Student: The target is a carrier domain-containing protein from Brevibacillus, perhaps one domain of it, with this sequence: MGTTNSADYGLVIKNDLAEIIKSHYGQEVDPASISNDLDIIKQYNLDSIVIMELLVTIEKRFDIQIEDDELSSELVRTIHTVVTYIQSKKR
The binder is a nanobody, numbered straight along its chain rather than by an antibody scheme, and it starts as: QVQLQESGGGLVQPGGSLRLSCAASGSISSIDLVGWYRQAPGKQREPVAISVRELVTVYAEPVKGRFTISRDNAQNKVYLQMNSLKPEDTAVYYCWLKDMSTMEDSWGQGTQVTVSS

Co-folded model of the target and the binder:
Amino acid sequence: MGTTNSADYGLVIKNDLAEIIKSHYGQEVDPASISNDLDIIKQYNLDSIVIMELLVTIEKRFDIQIEDDELSSELVRTIHTVVTYIQSKKR
Amino acid sequence: QVQLQESGGGLVQPGGSLRLSCAASGSISSIDLVGWYRQAPGKQREPVAISVRELVTVYAEPVKGRFTISRDNAQNKVYLQMNSLKPEDTAVYYCWLKDMSTMEDSWGQGTQVTVSS
């Protein structure tokens, strides 16, 4: 398990995603197996409800505010996209 | 932890309407995520509708335009208005919320909705 700032954010998001998928779809996902460039929406058939739950989870986890006009599935299409967004909000 | 209790389910003909209620045992005014899920026999539980920060609502594609989620924070209730019901809407409907301070989910016991001619 990696321990850089960027890798730490990515792994936290992967853990949260795996728990959401398990809770809502009943599917077991190993967080460490999720590639940062994987289209997670397509891979896990994430619907807009689960996408919104993930976005709110990210807000709370990283203590950032995602404006209502920024709430978009594109923010969570890949782990890399989410990490980049979080970093932009914390600079 | 907040306890949830659903009511309002029942048997209805196709094209009919039902309003589900969910009573919460504590305040929901600070809870960002509340919603409804459903589970049909032999299928996985699936999300139906969520309310995000009281201003944003999101619906599963099969129910868009037919179902409306709402909340009454003064009475600590969540509602699901279901119109134009179809046989494929037959399921147990669960009220749900997620407390973002603890990251813990709370689920109701479910209420049966049956849509049949």
Where does it sit on the target?

Tutor: Mostly on helices. The target offers a greasy strip (Ile49, Met52, Val56), with Glu53 and Glu59 as negative charges, Lys60 and Arg61 as positive ones, and His24 and Asp68 toward the edges. In the starting model, the binder's Leu33 in CDR1 touches Glu53 and Val56, Val58 in CDR2 covers Ser48, Ile49 and Met52, and Arg53 forms salt bridges with Glu59 and Asp68. In CDR3, Lys98 pairs with Glu53, and Met100 and Met103 lie along the helix. All of this is computed, not measured: models generate the complexes, and scoring those interfaces gives the predicted effect on binding. Each step is compared with the parent sequence, the best design so far, which changes only when a variant improves on it.

Student: The first step combines D32S + L33I in CDR1, V52S in CDR2 and K98F in CDR3. What happens?

Tutor: Predicted affinity decreases sharply. The model no longer settles on a reliable placement for the binder, so there are no new contacts to read. In the parent sequence, Leu33 touches Glu53 and Val56, Lys98 pairs with Glu53, and Asp32 and Val52 make only marginal contact. Losing the positive charge opposite Glu53 may contribute, but four mutations changed together.

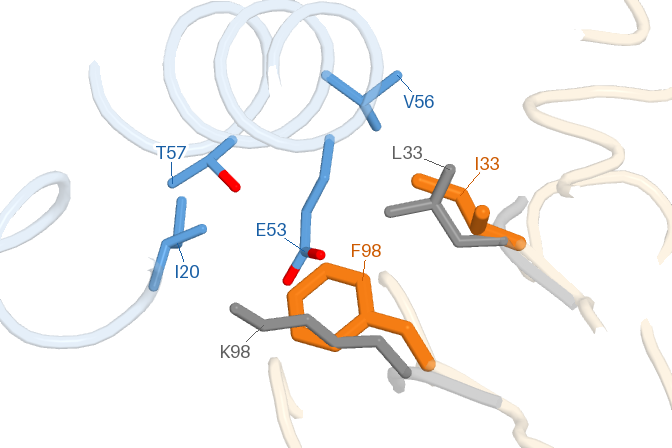
Close-up of L33I and K98F laid onto the earlier design's pose, near target residues Glu53 and Val56, with the old side chains gray, the new ones orange and the target blue. Only one of the repeated predictions is pictured each time, with dashes for its possible hydrogen bonds; the text goes by what most predictions agree on, which may be fewer bonds.

Student: Next is M103F alone, near the end of CDR3.

Tutor: This mutation is predicted to be beneficial, and it becomes part of the parent sequence. Met103 touches only the target's Thr57; Phe103 keeps that contact and adds Lys60 and Arg61. The binder's Ile50 also gains Met52. A plausible reason is that the broad aromatic ring covers more of the helix surface.

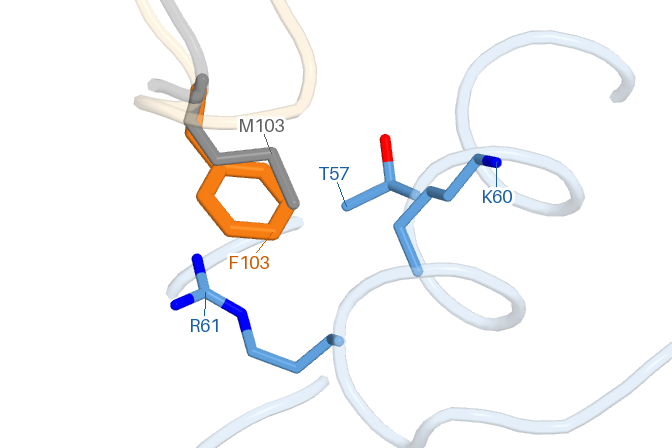
Close-up of M103F beside target residues Thr57, Lys60 and Arg61.

Student: Then D32Y + V58M + W96R + F103Q, spread over all three loops?

Tutor: The combination is predicted to be deleterious. Asp32 gives up a salt bridge with Lys60, and Tyr32 rests on Val56 instead. Met58 keeps Ser48 and Met52 but loses Ile49. Arg96 swaps contacts with His24 and Glu53 for a salt bridge with Glu53. Gln103 holds nothing steadily where Phe103 held three residues, and this loss of aromatic surface may matter, though no single mutation is isolated.

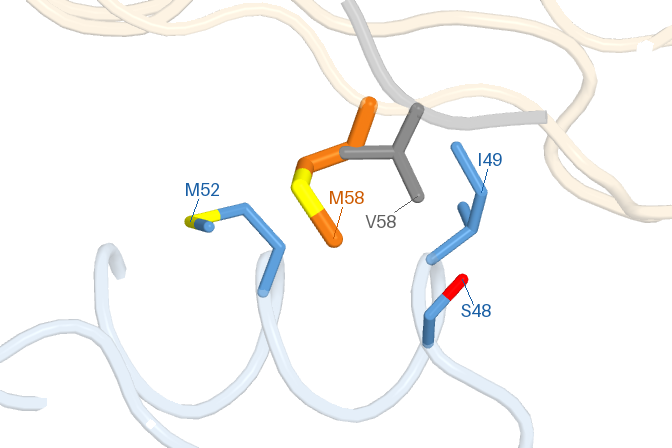
Close-up of V58M beside target residues Ser48, Ile49 and Met52.

Student: What about D32Y + L33V in CDR1 with V56H in CDR2 and K98S in CDR3?

Tutor: It underperforms the parent sequence badly in silico. Once more the variant has no dependable modelled placement, so only the old contacts can be described: Asp32 with Lys60, Leu33 on Glu53 and Val56, Lys98 with Glu53, and a marginal touch of Met52 by Val56. Two charge pairs are put at risk at once, which may be part of the problem.

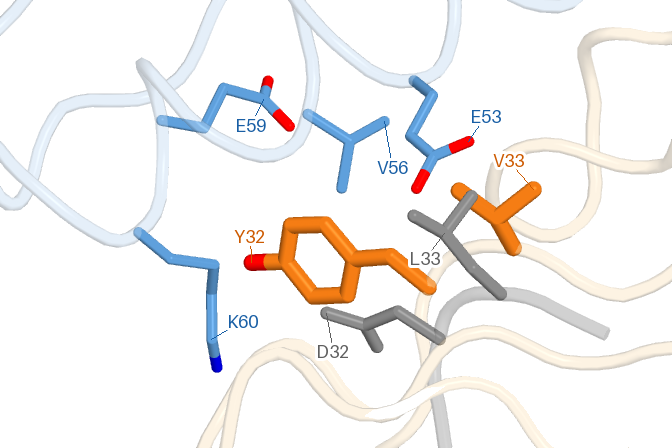
Close-up of D32Y and L33V near target residues Glu53, Val56, Glu59 and Lys60.

Student: I31S is a single mutation in CDR1. Does it register?

Tutor: Hardly; it is predicted to be neutral, so the parent sequence stays. Neither Ile31 nor Ser31 has a steady target contact, which probably explains why trading a greasy side chain for a small polar one costs little. Elsewhere, Asp32 loses Lys60, while Arg53 gains a salt bridge with Asp68 and a hydrogen bond to the backbone of Ile66.

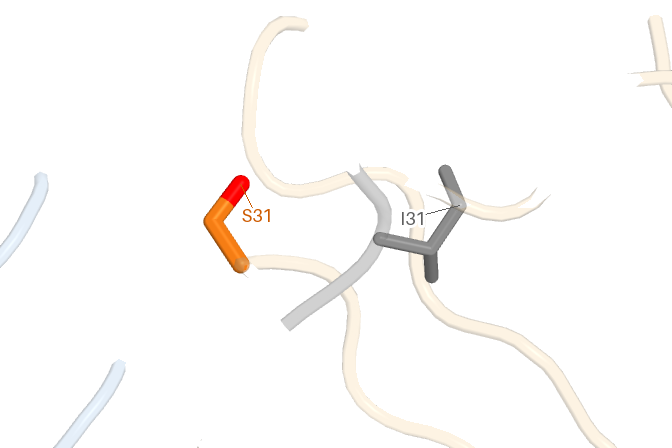
Close-up of I31S, with the old binder laid onto the new pose and no target residue near enough to be drawn.

Student: Now L33I + I50N + R53N + F103I, touching every loop.

Tutor: Predicted affinity decreases. Ile33 keeps Leu33's contacts with Glu53 and Val56. Asn50 holds Ile49 but drops Met52, Asn53 loses the salt bridge with Glu59, and Ile103 keeps Lys60 and Arg61 but not Thr57. Trp107 gains His24. Replacing a charged arginine with neutral asparagine near Glu59 is one likely cost among several.

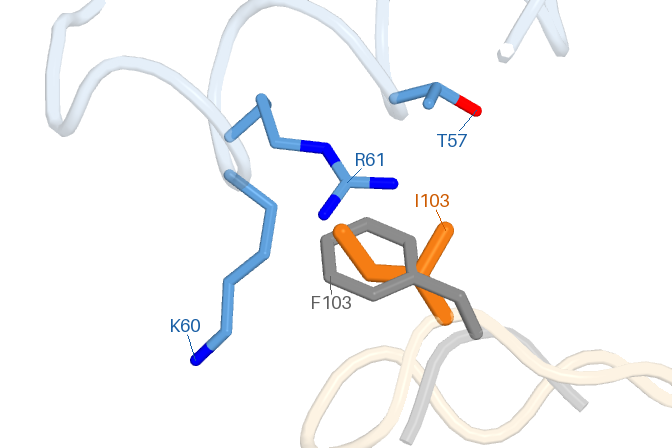
Close-up of F103I beside target residues Thr57, Lys60 and Arg61.

Student: And I50T + R53W in CDR2, with K98G + F103L in CDR3?

Tutor: This step is computed to be strongly unfavorable. No trustworthy placement emerges, so the new side chains can't be assigned contacts. What they replace is substantial: Ile50 on Ile49 and Met52, Arg53 with Glu59, Lys98 with Glu53, and Phe103 across Thr57, Lys60 and Arg61. Removing both positive charges that face glutamates may weaken the binder's hold.

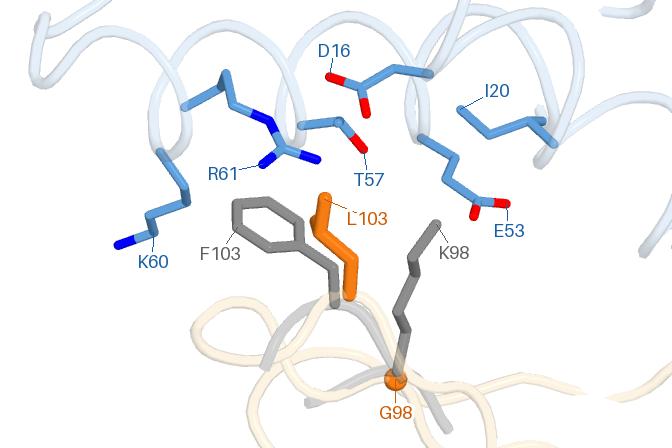
Close-up of F103L and K98G laid onto the earlier design's pose, near target residues Glu53, Thr57, Lys60 and Arg61.

Student: The next one adds aromatics: D32F + V58Y + K98Y, plus F103Q.

Tutor: It is predicted to be severely damaging, and the modelled placement is again unreliable. The parent sequence has Asp32 paired with Lys60, Lys98 with Glu53, Val58 on Ser48, Ile49 and Met52, and Phe103 on the helix. The bulk added at 58 might not fit where valine does, but this set can't separate that from the other changes.

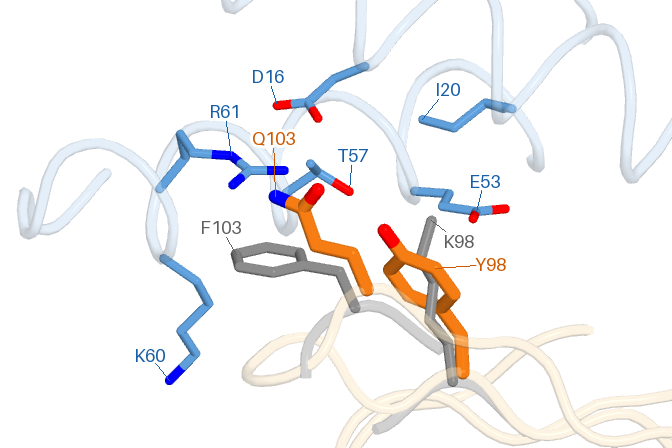
Close-up of F103Q and K98Y laid onto the earlier design's pose, near target residues Glu53, Thr57, Lys60 and Arg61.

Student: I31S returns here, joined by D32N in CDR1 and L55S + V56I in CDR2.

Tutor: Together they are predicted to be advantageous, and all four enter the parent sequence. Asn32 gives up the salt bridge with Lys60, and positions 31 and 55 touch nothing steadily before or after. Ile56 brushes Asp68 and Leu71 where Val56 brushed Met52. Arg53 gains Asp68 and the backbone of Ile66, and Trp107 gains His24. The added pairing of opposite charges at Asp68 may help, but the credit can't be divided.

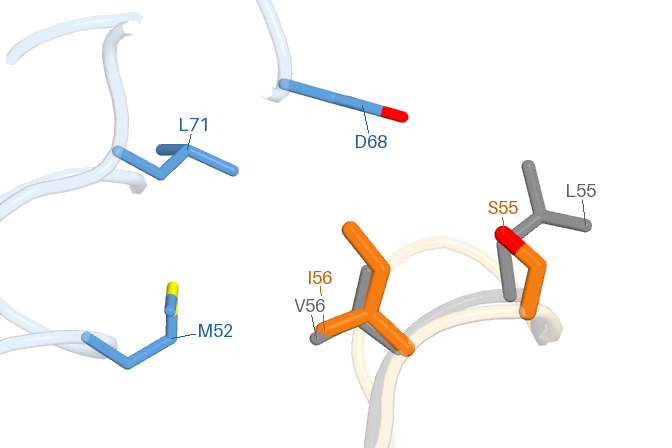
Close-up of V56I and L55S near target residues Met52, Asp68 and Leu71.

Student: Suppose N32D + I56V partly reverse that, alongside V58D and F103M.

Tutor: The set is predicted to be tolerated, with no real change, so the parent sequence stands. Asp58 trades Val58's contacts with Ser48, Ile49 and Met52 for a hydrogen bond to Ser48. Met103 still reaches Thr57, Lys60 and Arg61, while Met100 loses Thr57. Positions 32 and 56 make little contact either way. Perhaps the new polar contact offsets the lost greasy ones.

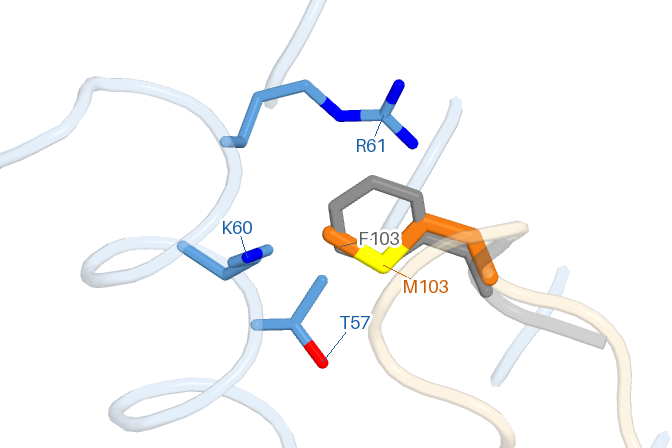
Close-up of F103M beside target residues Thr57, Lys60 and Arg61.

Student: K98F on its own, in the middle of CDR3?

Tutor: It is predicted to be deleterious. Phe98 still touches Glu53 but can't form the salt bridge that Lys98 has there, a likely cost beside an acidic residue. Other contacts shift too: Arg45 loses the backbone of Ser23 and Val58 loses Ser48 and Ile49, while Tyr37 gains Ile49, Ile56 gains Asp68 and Asp105 gains a hydrogen bond to His24.

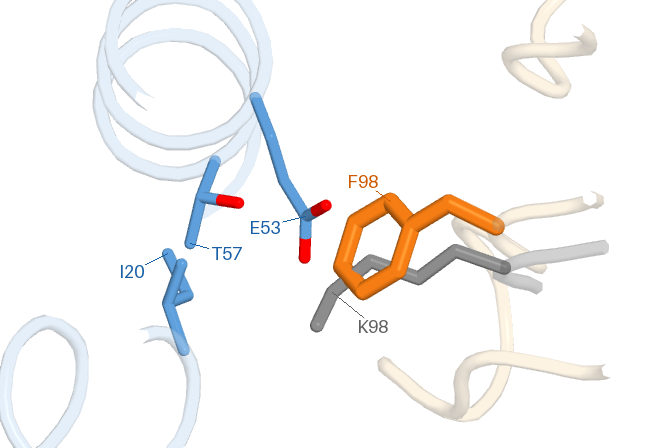
Close-up of K98F near target residues Ile20, Glu53 and Thr57.

Student: Then S31I + N32D + I56V + F103M.

Tutor: The parent sequence outperforms this set in silico. Position 31 remains without contact, Asp32 only grazes Val56, and Val56 of the binder rests on the target's Asp68 and Leu71. Ser55 gains a hydrogen bond to Asp68. Met103, however, keeps only Thr57, losing Lys60 and Arg61; reduced coverage by the non-aromatic side chain is a possible reason.

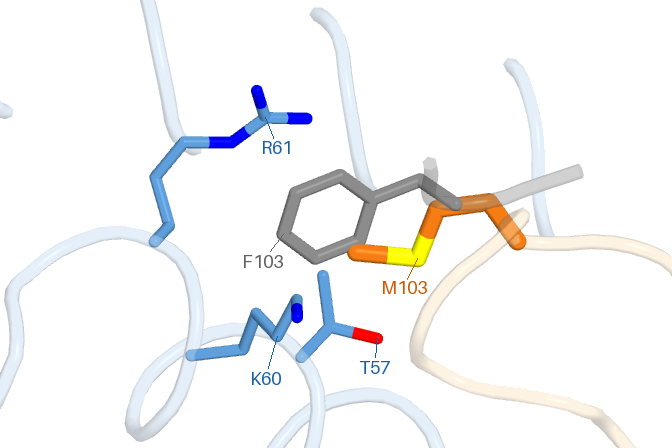
Close-up of F103M beside target residues Thr57, Lys60 and Arg61.

Student: M100V shortens one CDR3 side chain. What does that do?

Tutor: Predicted affinity decreases. Met100 touches Val56, Thr57 and Lys60; Val100 keeps only Lys60. As this is a single mutation, the loss belongs to it, probably because the smaller side chain covers less of the greasy surface.

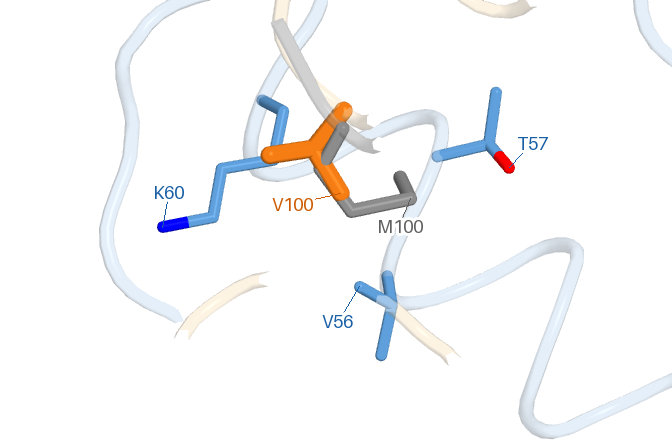
Close-up of M100V beside target residues Val56, Thr57 and Lys60.

Student: Both K98F and M100V come back now, with V52L in CDR2 and S101D in CDR3.

Tutor: This time the set is predicted to be beneficial, and all four join the parent sequence. Phe98 touches Glu53 and Val56, Val100 keeps Val56, Leu52 reaches marginally to Leu71, and Asp101 forms a salt bridge with Lys60. Leu33 gains Met52 and Trp96 gains Ile49, though Arg45 loses Ser23 and Val58 loses Ile49 and Met52. Opposite charges meeting at Lys60 may help. Since K98F and M100V each look harmful alone, their value seems to depend on their surroundings.

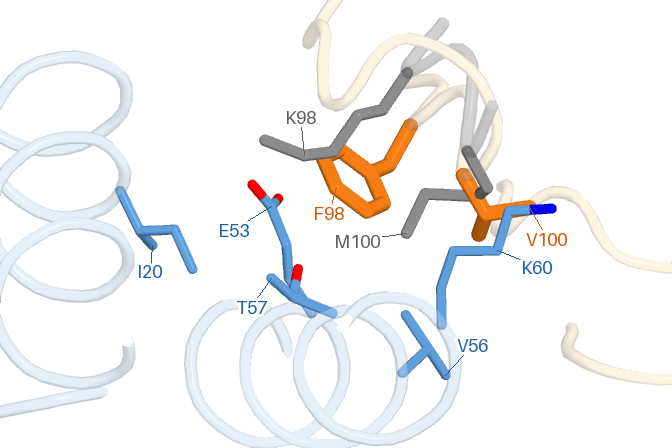
Close-up of K98F and M100V near target residues Glu53, Val56, Thr57 and Lys60.

Student: How about L33W + R53N + F103W + D105R?

Tutor: Predicted affinity falls steeply, without a placement that can be trusted. The parent sequence has Leu33 on Met52, Glu53 and Val56, Arg53 paired with Glu59 and Asp68, Phe103 on the helix, and Asp105 bonded to Ser23 and His24. Larger tryptophans may not fit those spaces, but the step doesn't isolate them.

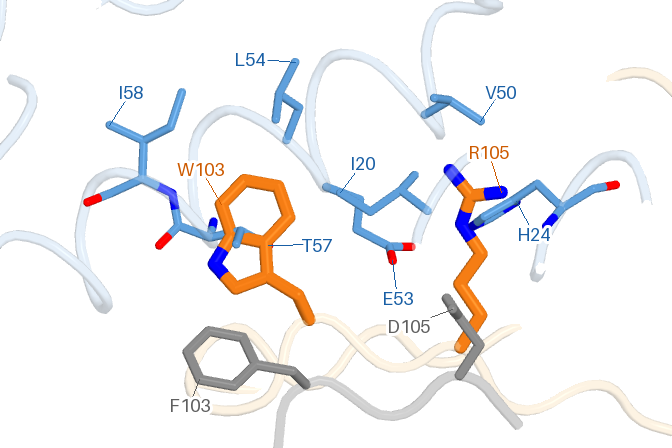
Close-up of F103W and D105R laid onto the earlier design's pose, near target residues His24, Glu53 and Thr57.

Student: And I56V + F98K + D101S + F103M?

Tutor: It is computed to be highly unfavorable. Lys98 regains the salt bridge with Glu53, but Ser101 loses the one with Lys60. The whole binder shifts, taking Met103 to Asp16, Ile20 and Thr57 and pulling Leu33 off Met52. Losing the negative charge opposite Lys60 may contribute.

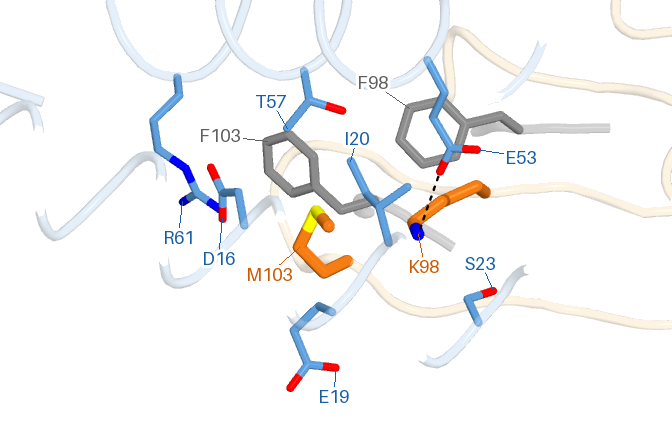
Close-up of F103M and F98K near target residues Asp16, Ile20, Glu53, Thr57 and Arg61.

Student: L52V + I56V + V100M + F103M next.

Tutor: These are predicted to be strongly deleterious together. Yet Met100 still touches Val56, Val56 of the binder still meets Asp68, and Val52 rests on Met52. Met103 loses only Arg61, and Ser55 even gains Asp68. The contacts don't explain so large a drop.

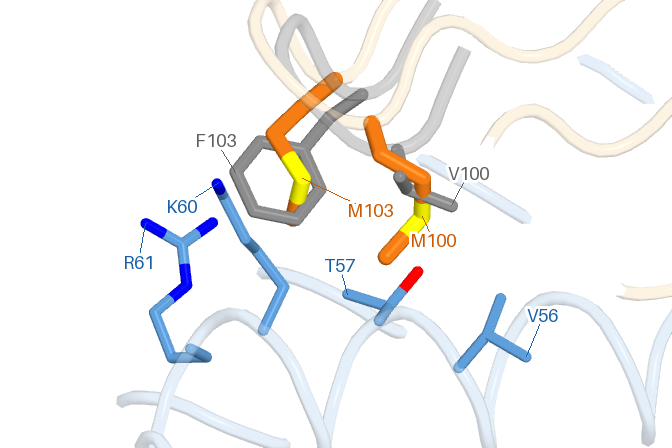
Close-up of F103M and V100M beside target residues Val56, Thr57, Lys60 and Arg61.

Student: F103L alone seems gentle, one greasy side chain for another.

Tutor: It is predicted to be severely damaging. Leu103 keeps Lys60 but loses Thr57 and Arg61. Leu33 also loses Met52 and Trp96 loses Ile49, while Val58 gains Ile49. Greasiness alone seems insufficient here; the aromatic ring's breadth probably matters.

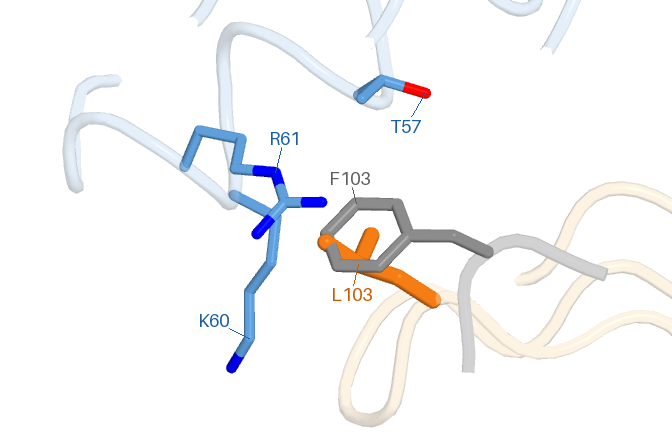
Close-up of F103L beside target residues Thr57, Lys60 and Arg61.

Student: Finally, L52V + I56V + F98K + F103M?

Tutor: It underperforms by a wide margin in silico. Lys98 recovers its salt bridge with Glu53, but Met103 keeps only Thr57 and Leu33 loses Met52. Reduced coverage at 103 may outweigh the recovered charge pair, though the mutations aren't separated.

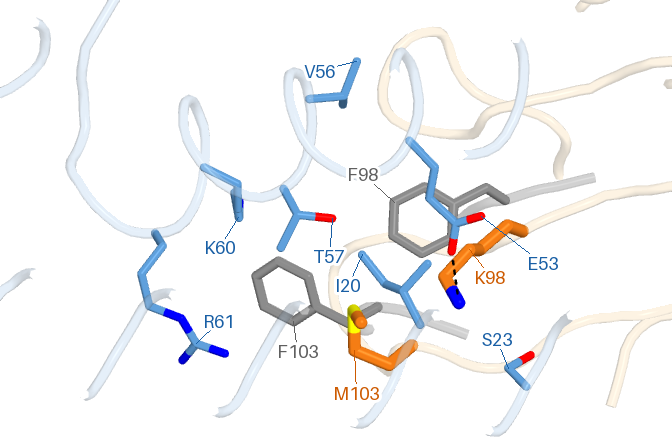
Close-up of F103M and F98K near target residues Glu53, Thr57, Lys60 and Arg61.

Student: So which design is best overall?

Tutor: The parent sequence set by V52L + K98F + M100V + S101D, which also carries M103F and I31S + D32N + L55S + V56I. It is predicted to be far better than the start, with moderate confidence in its modelled interface. The full sequence is: QVQLQESGGGLVQPGGSLRLSCAASGSISSSNLVGWYRQAPGKQREPVAISLRESITVYAEPVKGRFTISRDNAQNKVYLQMNSLKPEDTAVYYCWLFDVDTFEDSWGQGTQVTVSS

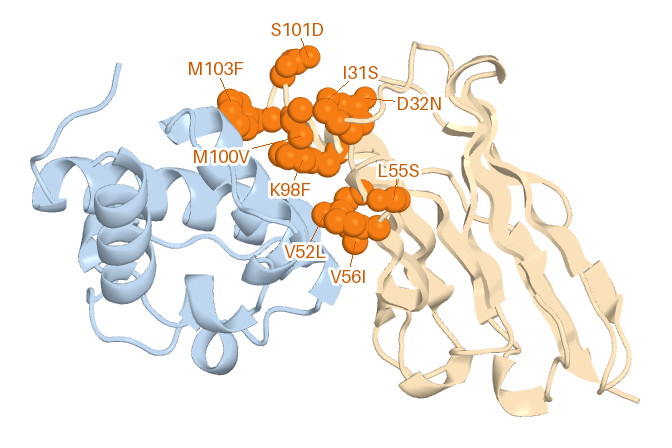
The whole final complex, with the target pale blue, the binder pale orange and the side chains that differ from the start shown as orange spheres.

Student: What does this target want from a binder?

Tutor: The predictions most clearly favor a phenylalanine at 103, spread over Thr57, Lys60 and Arg61. Leucine there is costly by itself, and no other replacement improves a design, though those came in combinations. At 33, leucine suits the patch formed by Met52, Glu53 and Val56; isoleucine, valine and tryptophan appear only in losing sets. Keeping a greasy side chain at 50, over Ile49 and Met52, also looks sensible.

Charges should oppose the target's: arginine at 53 toward Glu59 and Asp68, and aspartate at 101 toward Lys60, though neither is tested alone. Positions 98 and 100 depend on context. Lysine and methionine are preferred in the earlier background, whereas phenylalanine and valine belong to the best combination, so they are best judged together with 52 and 101. Position 31 makes no steady contact and tolerates serine. What to avoid is trimming the aromatic surface at 103, or stripping several charge pairs at once.